# Mutating a minibinder against a sigma factor domain protein

The target is an RNA polymerase sigma factor 70 region 4 type 2 domain-containing protein from Prevotellaceae.

Target sequence: MTIDEYKEEVKQIRPQMLFIAQSYLRDNDEAEDVVQDVLLKLWQLLDTLRLPMSPLASVLVKNRCIDVLRRHRYMVEVKDSIVDERQRDVDRYEAVIAIIDTLPTMQQTIMRLRHMEGMEISDIAKLTDSKEATVRKALSRARQAIKTQFLKLNSNE

Starting binder: DEESKEEEEELLEQLEKMGKALIEEAEETAKEIFKRRGVHDERLLEDIYQRFVAEAFFVLQILKFIMSS

Modelled complex:
């Protein structure tokens, strides 16, 4: 996708992205931040993606909104909780999520489509304009990278 | 492994607690959006719940993969 095609597509889909984000989030500033985060992610995939972006953009907006909602309740709970073994399990959950967010943009996108949206590999390949073999490689590389980074964090304590 | 099963069960309990907290946040958000727009989206809460469940299941699978060295 060219830069001009991206810019024109953003004009077309941004109102819908914002409408979706405002359906999940009561804070309009957070909804705008979600839209900007997803547009940045789509920009990082510019050389790979073909039009239309709207199906992928809608999925990414919804996923990002869930991250925001979860973080609100997590932050409140941590402040009010006494630290115990159950807090360690929440920390491990958040560590996995944080590592996913450090992966190359295509890898983290494909990982979320497969495992959070439940998309078949063939549908992910179509949506990301990739081959099925490329999608399978991205999933395998992502899982291994998460394992490596998670084990490094725990061994360096 | 018996230790792996206990760790998984403890993680499931924490994910259920996080899921309940997420649903409470979503319910408060839905009430606020209804006041603002005058329209209630019945599918919003179900969609938020289903997406959280998928995320939690994925994290469990990854943690199992990590522990199965």
């Amino acid at each position: 996708m060219t830069i001009d095609e991206y810019k024109e597509e953003v004009k077309q889909i941004r109102p819908q992205m914002l409408f979706i984000a405002q359906s999940y989030l009561r804070d309009n500033d957070e909804a705008e931040d979600v839209v900007q985060d997803v547009l940045l992610k789509l920009w990082q995939l510019l050389d790979t993606l073909r039009l239309p972006m709207s199906p992928l953009a809608s999925v990414l907006v919804k996923n990002r909104c869930i991250d925001v909602l979860r973080r609100h309740r997590y932050m409140v709970e941590v402040k009010d909780s006494i630290v115990d073994e159950r807090q360690r399990d929440v920390d491990r959950y958040e560590a996995v999520i944080a590592i996913i967010d450090t992966l190359p943009t295509m890898q983290q996108t494909i990982m979320r489509l497969r495992h959070m949206e439940g998309m078949e590999i063939s549908d992910i390949a179509k949506l990301t304009d990739s081959k099925e073999a490329t999608v399978r490689k991205a999933l395998s590389r992502a899982r291994q990278a998460i394992k490596t980074q998670f084990l490094k964090l725990n061994s360096n304590e | 492994d018996e230790e792996s099963k206990e760790e998984e069960e403890e993680l499931l309990e924490q994910l259920e607690k996080m899921g309940k907290a997420l649903i409470e946040e979503a319910e408060e958000t839905a009430k606020e959006i209804f006041k603002r727009r005058g329209v209630h989206d019945e599918r919003l809460l179900e969609d938020i719940y289903q997406r959280f469940v998928a995320e939690a299941f994925f994290v469990l699978q990854i943690l199992k993969f990590i522990m199965s060295s």

All structures and binding effects here are computed, and none has been tested experimentally.

## F58Y

The predicted change in binding for F58Y is a decrease. In the reference, the best design so far, F58 on the binder's second helix rests against the target's I100, M111, H115 and M116. This largely nonpolar patch may have little room for a hydroxyl, but the mutant cannot be placed reliably enough to tell.

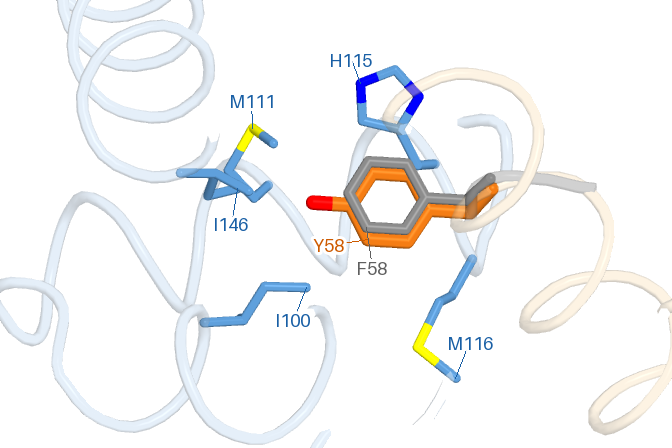
F58Y near the target's I100, M111, H115 and M116, with the old side chain gray, the new one orange and target residues blue. Only one of the repeated predictions is pictured each time, with dashes for its possible hydrogen bonds; the discussion ignores those that don't recur across predictions.

## F52L

Against the reference, F52L is predicted to bind tighter. On the second helix, F52 touches the target's R70, while leucine reaches both R70 and I66, perhaps fitting better than a flat ring. On the first helix, the binder's E25 gains a salt bridge to the target's R86. This mutant becomes the reference.

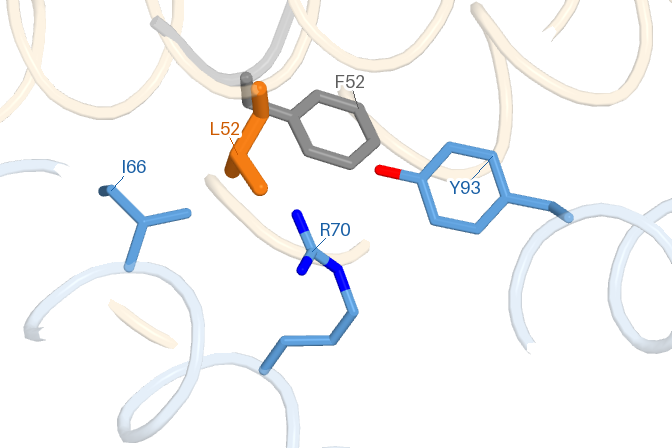
F52L with the target's I66, R70 and Y93.

## M18V and E25Q

M18V with E25Q is likely a large setback for predicted binding. Both sit on the first helix, where valine keeps methionine's contact with the target's D89. E25 forms salt bridges with the target's R73 and R86, whereas neutral glutamine only grazes the surface. The lost charge is a plausible cause, though the pair is not separated.

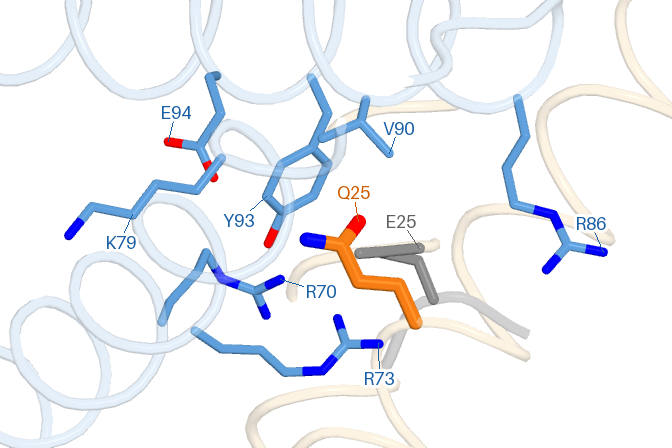
E25Q with the target's R73, R86 and V90.

## I33L, L52I and E55Q

Modeled binding shows a large decrease for I33L, L52I and E55Q together. The two nonpolar swaps keep their target partners, L69 for position 33 and I66 and R70 for position 52. On the second helix, Q55 gives up glutamate's salt bridges to the target's R70 and R112, along with packing against Y93 and I97. A new hydrogen bond to the target's D67 may not cover those losses.

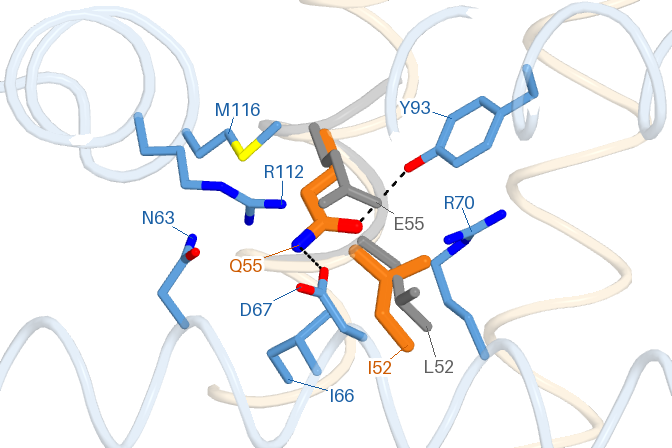
E55Q and L52I with the target's I66, D67, R70, Y93 and R112.

## E25L, L44I and F58Q

The E25L, L44I and F58Q mutant is expected to bind more weakly than the reference. L25 trades its salt bridges for nonpolar contact with the target's V90 and Y93. I44, on the second helix, touches the target's S23 as well as Y24. Q58 retains only H115 from the target patch that phenylalanine covers, so lost charge and lost packing could both contribute.

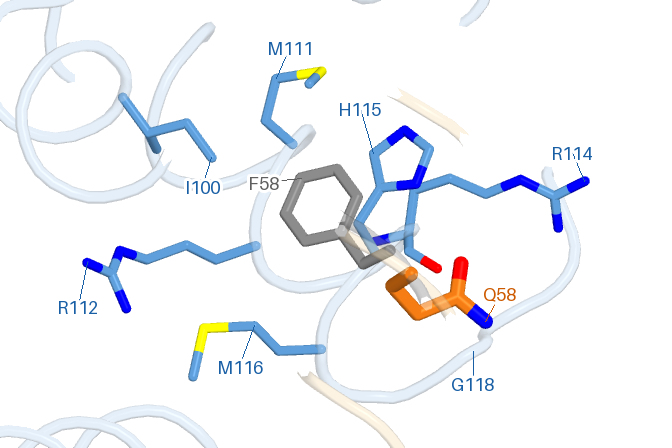
F58Q with the target's I100, M111, H115 and M116.

## L22A and L44I

L22A with L44I is likely a major setback in the model. Position 22, on the first helix, still touches the target's Y93, but alanine offers the ring much less surface. I44 again adds the target's S23 to its Y24 contact.

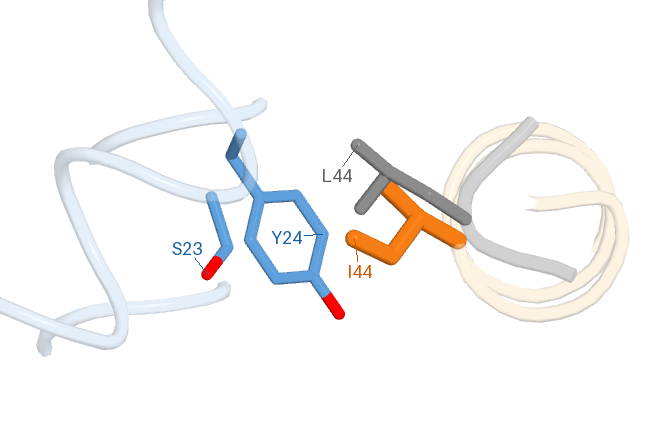
L44I with the target's S23 and Y24.

## L22A

For L22A alone, the computed effect on binding is a decrease. Contact with the target's Y93 persists, so leucine's bulk probably matters, either against that ring or in supporting the binder's fold. The drop is smaller than with L44I included, suggesting that isoleucine adds a cost in this background.

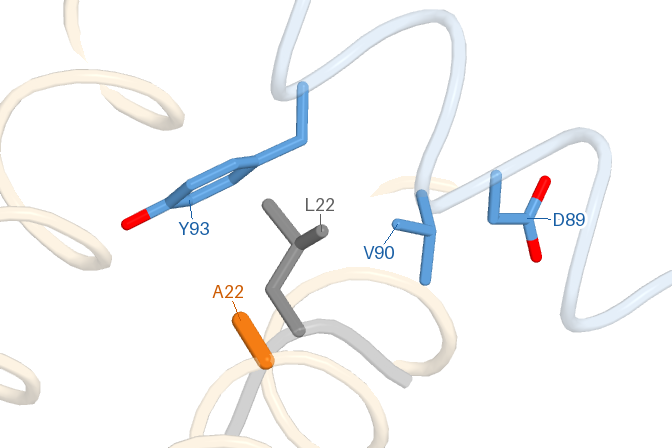
L22A with the target's D89, V90 and Y93.

## E55L and F65Y

The E55L and F65Y mutant is predicted to bind about as well as the reference, which stays in place. L55 loses glutamate's salt bridges but also its repulsion from the target's D67, and it packs against R70, Y93, I97 and M116. These effects may offset each other. Near the end of the second helix, Y65 lies against the target's R143 and K147 just as phenylalanine does.

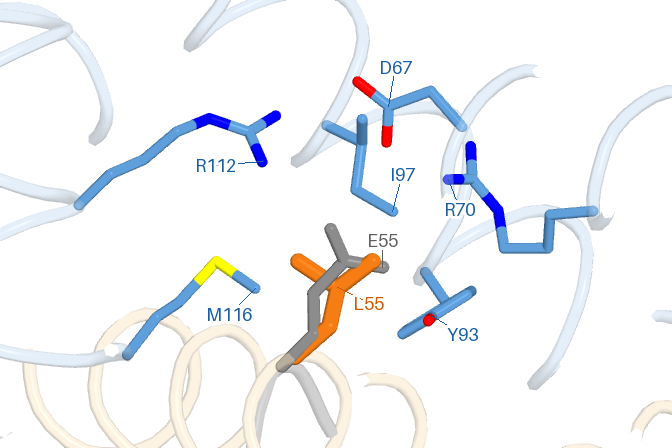
E55L with the target's D67, R70, Y93, I97 and M116.

## L52Q and F58S

L52Q with F58S is likely a severe setback for computed binding. Both replace nonpolar side chains on the second helix with polar ones. The resulting complex is too uncertain to read contacts from, but weaker hydrophobic packing is a reasonable guess.

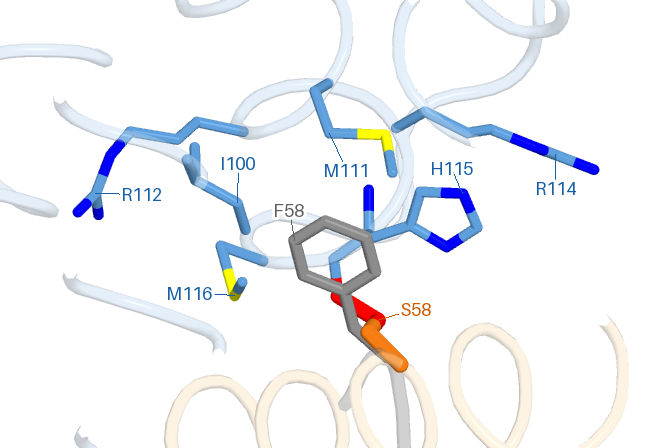
F58S with the target's I100, M111, H115 and M116.

## M18I, L44F and S69T

Predicted binding decreases with M18I, L44F and S69T. I18 only brushes the target's D89 and R92, where methionine rests firmly on D89. F44 touches the target's S23 and Y24, and T69, at the binder's tail, keeps a hydrogen bond to the target's K147. These modest changes do not clearly explain the drop.

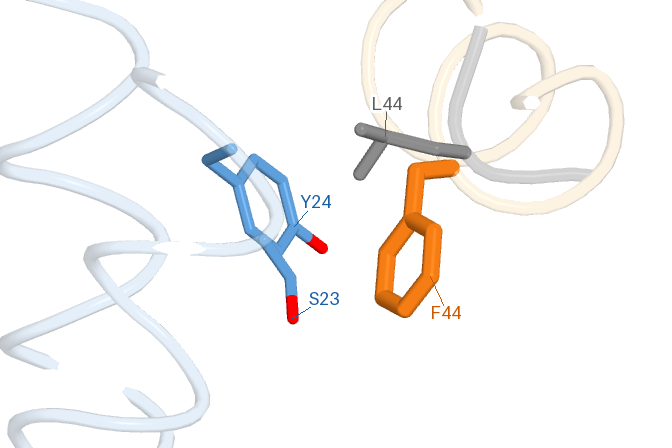
L44F with the target's S23 and Y24.

## R51G

Compared with the reference, R51G is modeled to bind far more weakly. From the second helix, R51 forms a salt bridge with the target's E117, hydrogen bonds to N63 and packs against K62 and I66. Glycine loses nearly all of this and may also loosen the helix. Relief from the positive charge of the target's K62 seems poor compensation.

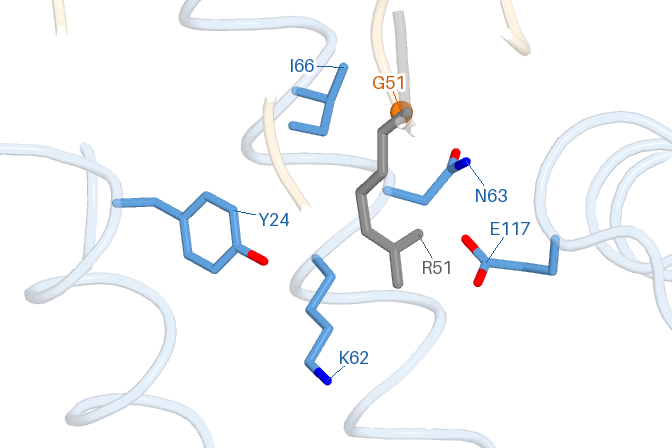
R51G with the target's K62, N63, I66 and E117.

## E32D and E55L

E32D with E55L is likely an improvement in predicted binding, and it becomes the reference. Position 32, on the first helix, only skims the target's R73 with either acid. L55 again swaps charged interactions for packing across the target's R70, Y93, I97 and M116, while the binder's E24 gains a salt bridge to the target's R86. Since E55L with F65Y makes no clear difference, leucine cannot take sole credit.

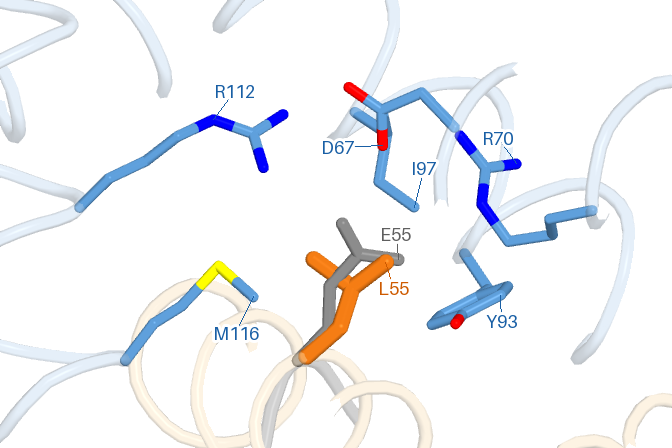
E55L with the target's R70, Y93, I97, R112 and M116.

## R51E

The modeled change in binding for R51E is a decrease. Glutamate pairs with the target's K62, but it now faces the like charge of E117 and loses the hydrogen bond to N63. Together with the glycine result, this suggests that arginine's reach and its target partners outweigh the repulsion from K62.

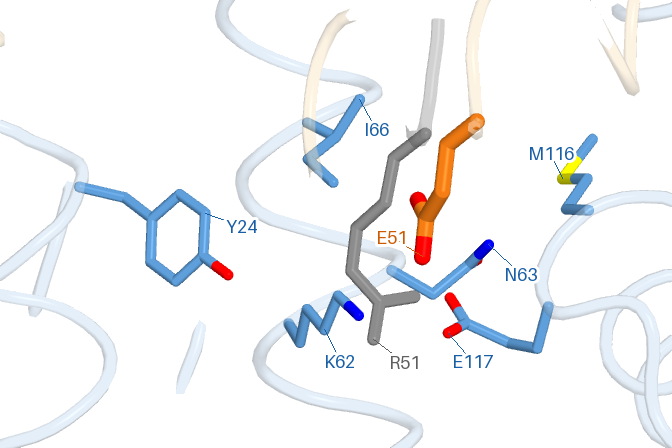
R51E with the target's K62, N63 and E117.

## T29E and F58Y

The T29E and F58Y mutant is predicted to bind much more weakly than the reference. On the first helix, E29 trades a hydrogen bond to the target's R73 for a salt bridge to R70. Y58 keeps most of phenylalanine's contacts but loses the target's R112. The contacts hardly explain so large a drop, although F58Y also fares worse alone.

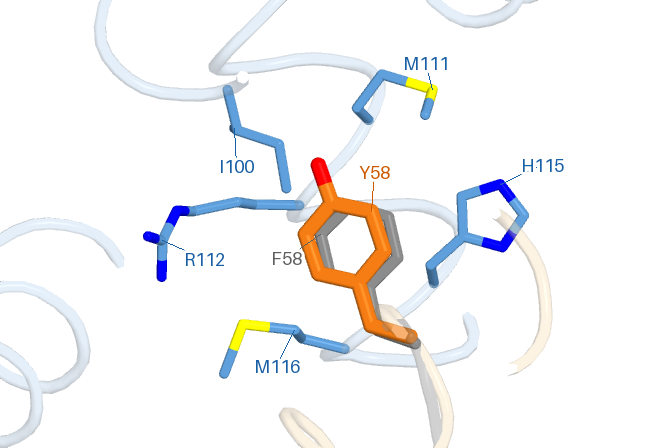
F58Y with the target's I100, M111, R112, H115 and M116.

## E24Q and I33A

E24Q with I33A is likely a step forward for computed binding, and both are carried on. Q24 loses the salt bridge to the target's R86, and the smaller A33 still touches the target's L69. Neither change explains the gain directly. The first helix may settle differently, since the binder's M18 now also reaches the target's R92 and Y93.

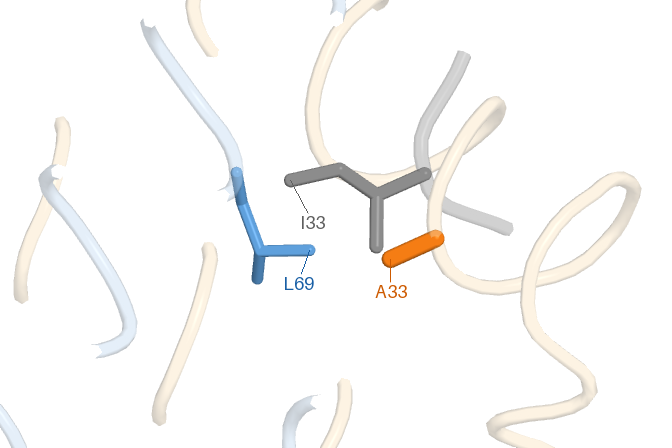
I33A with the target's L69.

## K17R, M18V and L44I

Predicted binding increases with K17R, M18V and L44I, making this the reference. On the first helix, K17 pairs with the target's E85, while arginine's broader charged group bridges both E85 and D89. V18 keeps only D89 among methionine's target contacts, and I44 retains S23 and Y24. The binder's R36 also gains a salt bridge to the target's E77. M18V and L44I both appear in weaker mutants, so K17R is a tempting explanation, but it is never tested alone.

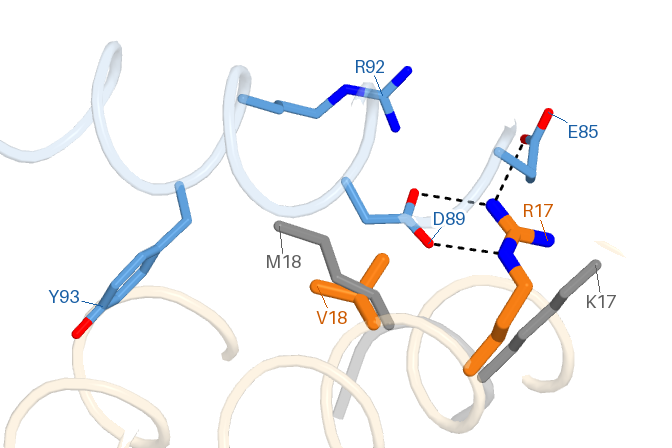
M18V and K17R with the target's E85, D89, R92 and Y93.

## A30V and I62L

Against the reference, A30V with I62L is expected to bind far more weakly. Position 30, on the first helix, has no stable target contact with either residue. On the second helix, L62 adds the target's I100 and M111 to isoleucine's V96 and I146, yet the binder's R17 loses its salt bridges. Either mutation might shift the helices enough to disturb that distant site.

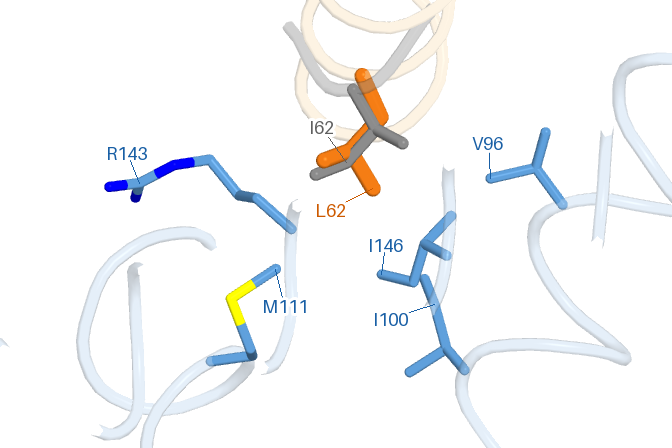
I62L with the target's V96, I100, M111 and I146.

## What this target wants

The best design carries K17R, M18V, E24Q, E32D, I33A, L44I, F52L and E55L. It has a confidently modeled interface and is predicted to bind far better than the start.

Final binder: DEESKEEEEELLEQLERVGKALIQEAEETAKDAFKRRGVHDERILEDIYQRLVALAFFVLQILKFIMSS

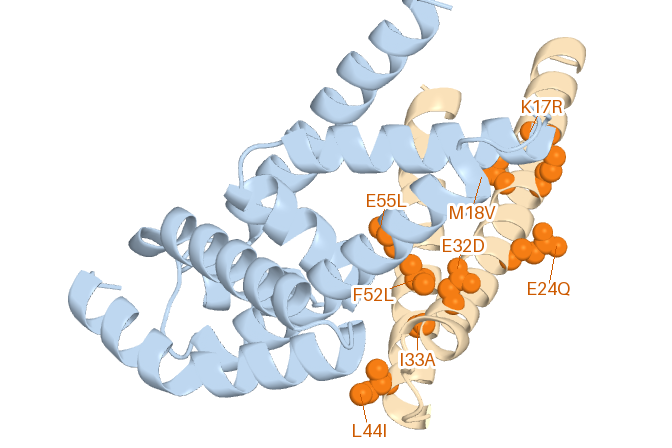
The final complex, with the target pale blue, the binder pale orange and side chains that differ from the start as orange spheres.

The predictions favor a largely nonpolar face on the binder's second helix. L52 meets the target's I66 and R70, L55 covers Y93, I97 and M116, and F58 sits against I100, M111, H115 and M116. The binder's V59, I62, L63, F65 and I66 extend this surface. Only the leucine at 52 is shown to help by itself.

Around that face, the models favor matched charges: the binder's R51 with the target's E117, E25 with R73 and R86, and R17 with E85 and D89. The evidence is strongest for R51, since the other two change only in combinations. On the first helix, they also prefer a full-sized leucine at 22 against the target's Y93.

The predictions argue against shrinking L22, removing or reversing the charge of R51, and placing tyrosine at 58. Combined mutants also caution against other polar residues at 58, an uncharged residue at 25, and A30V with I62L.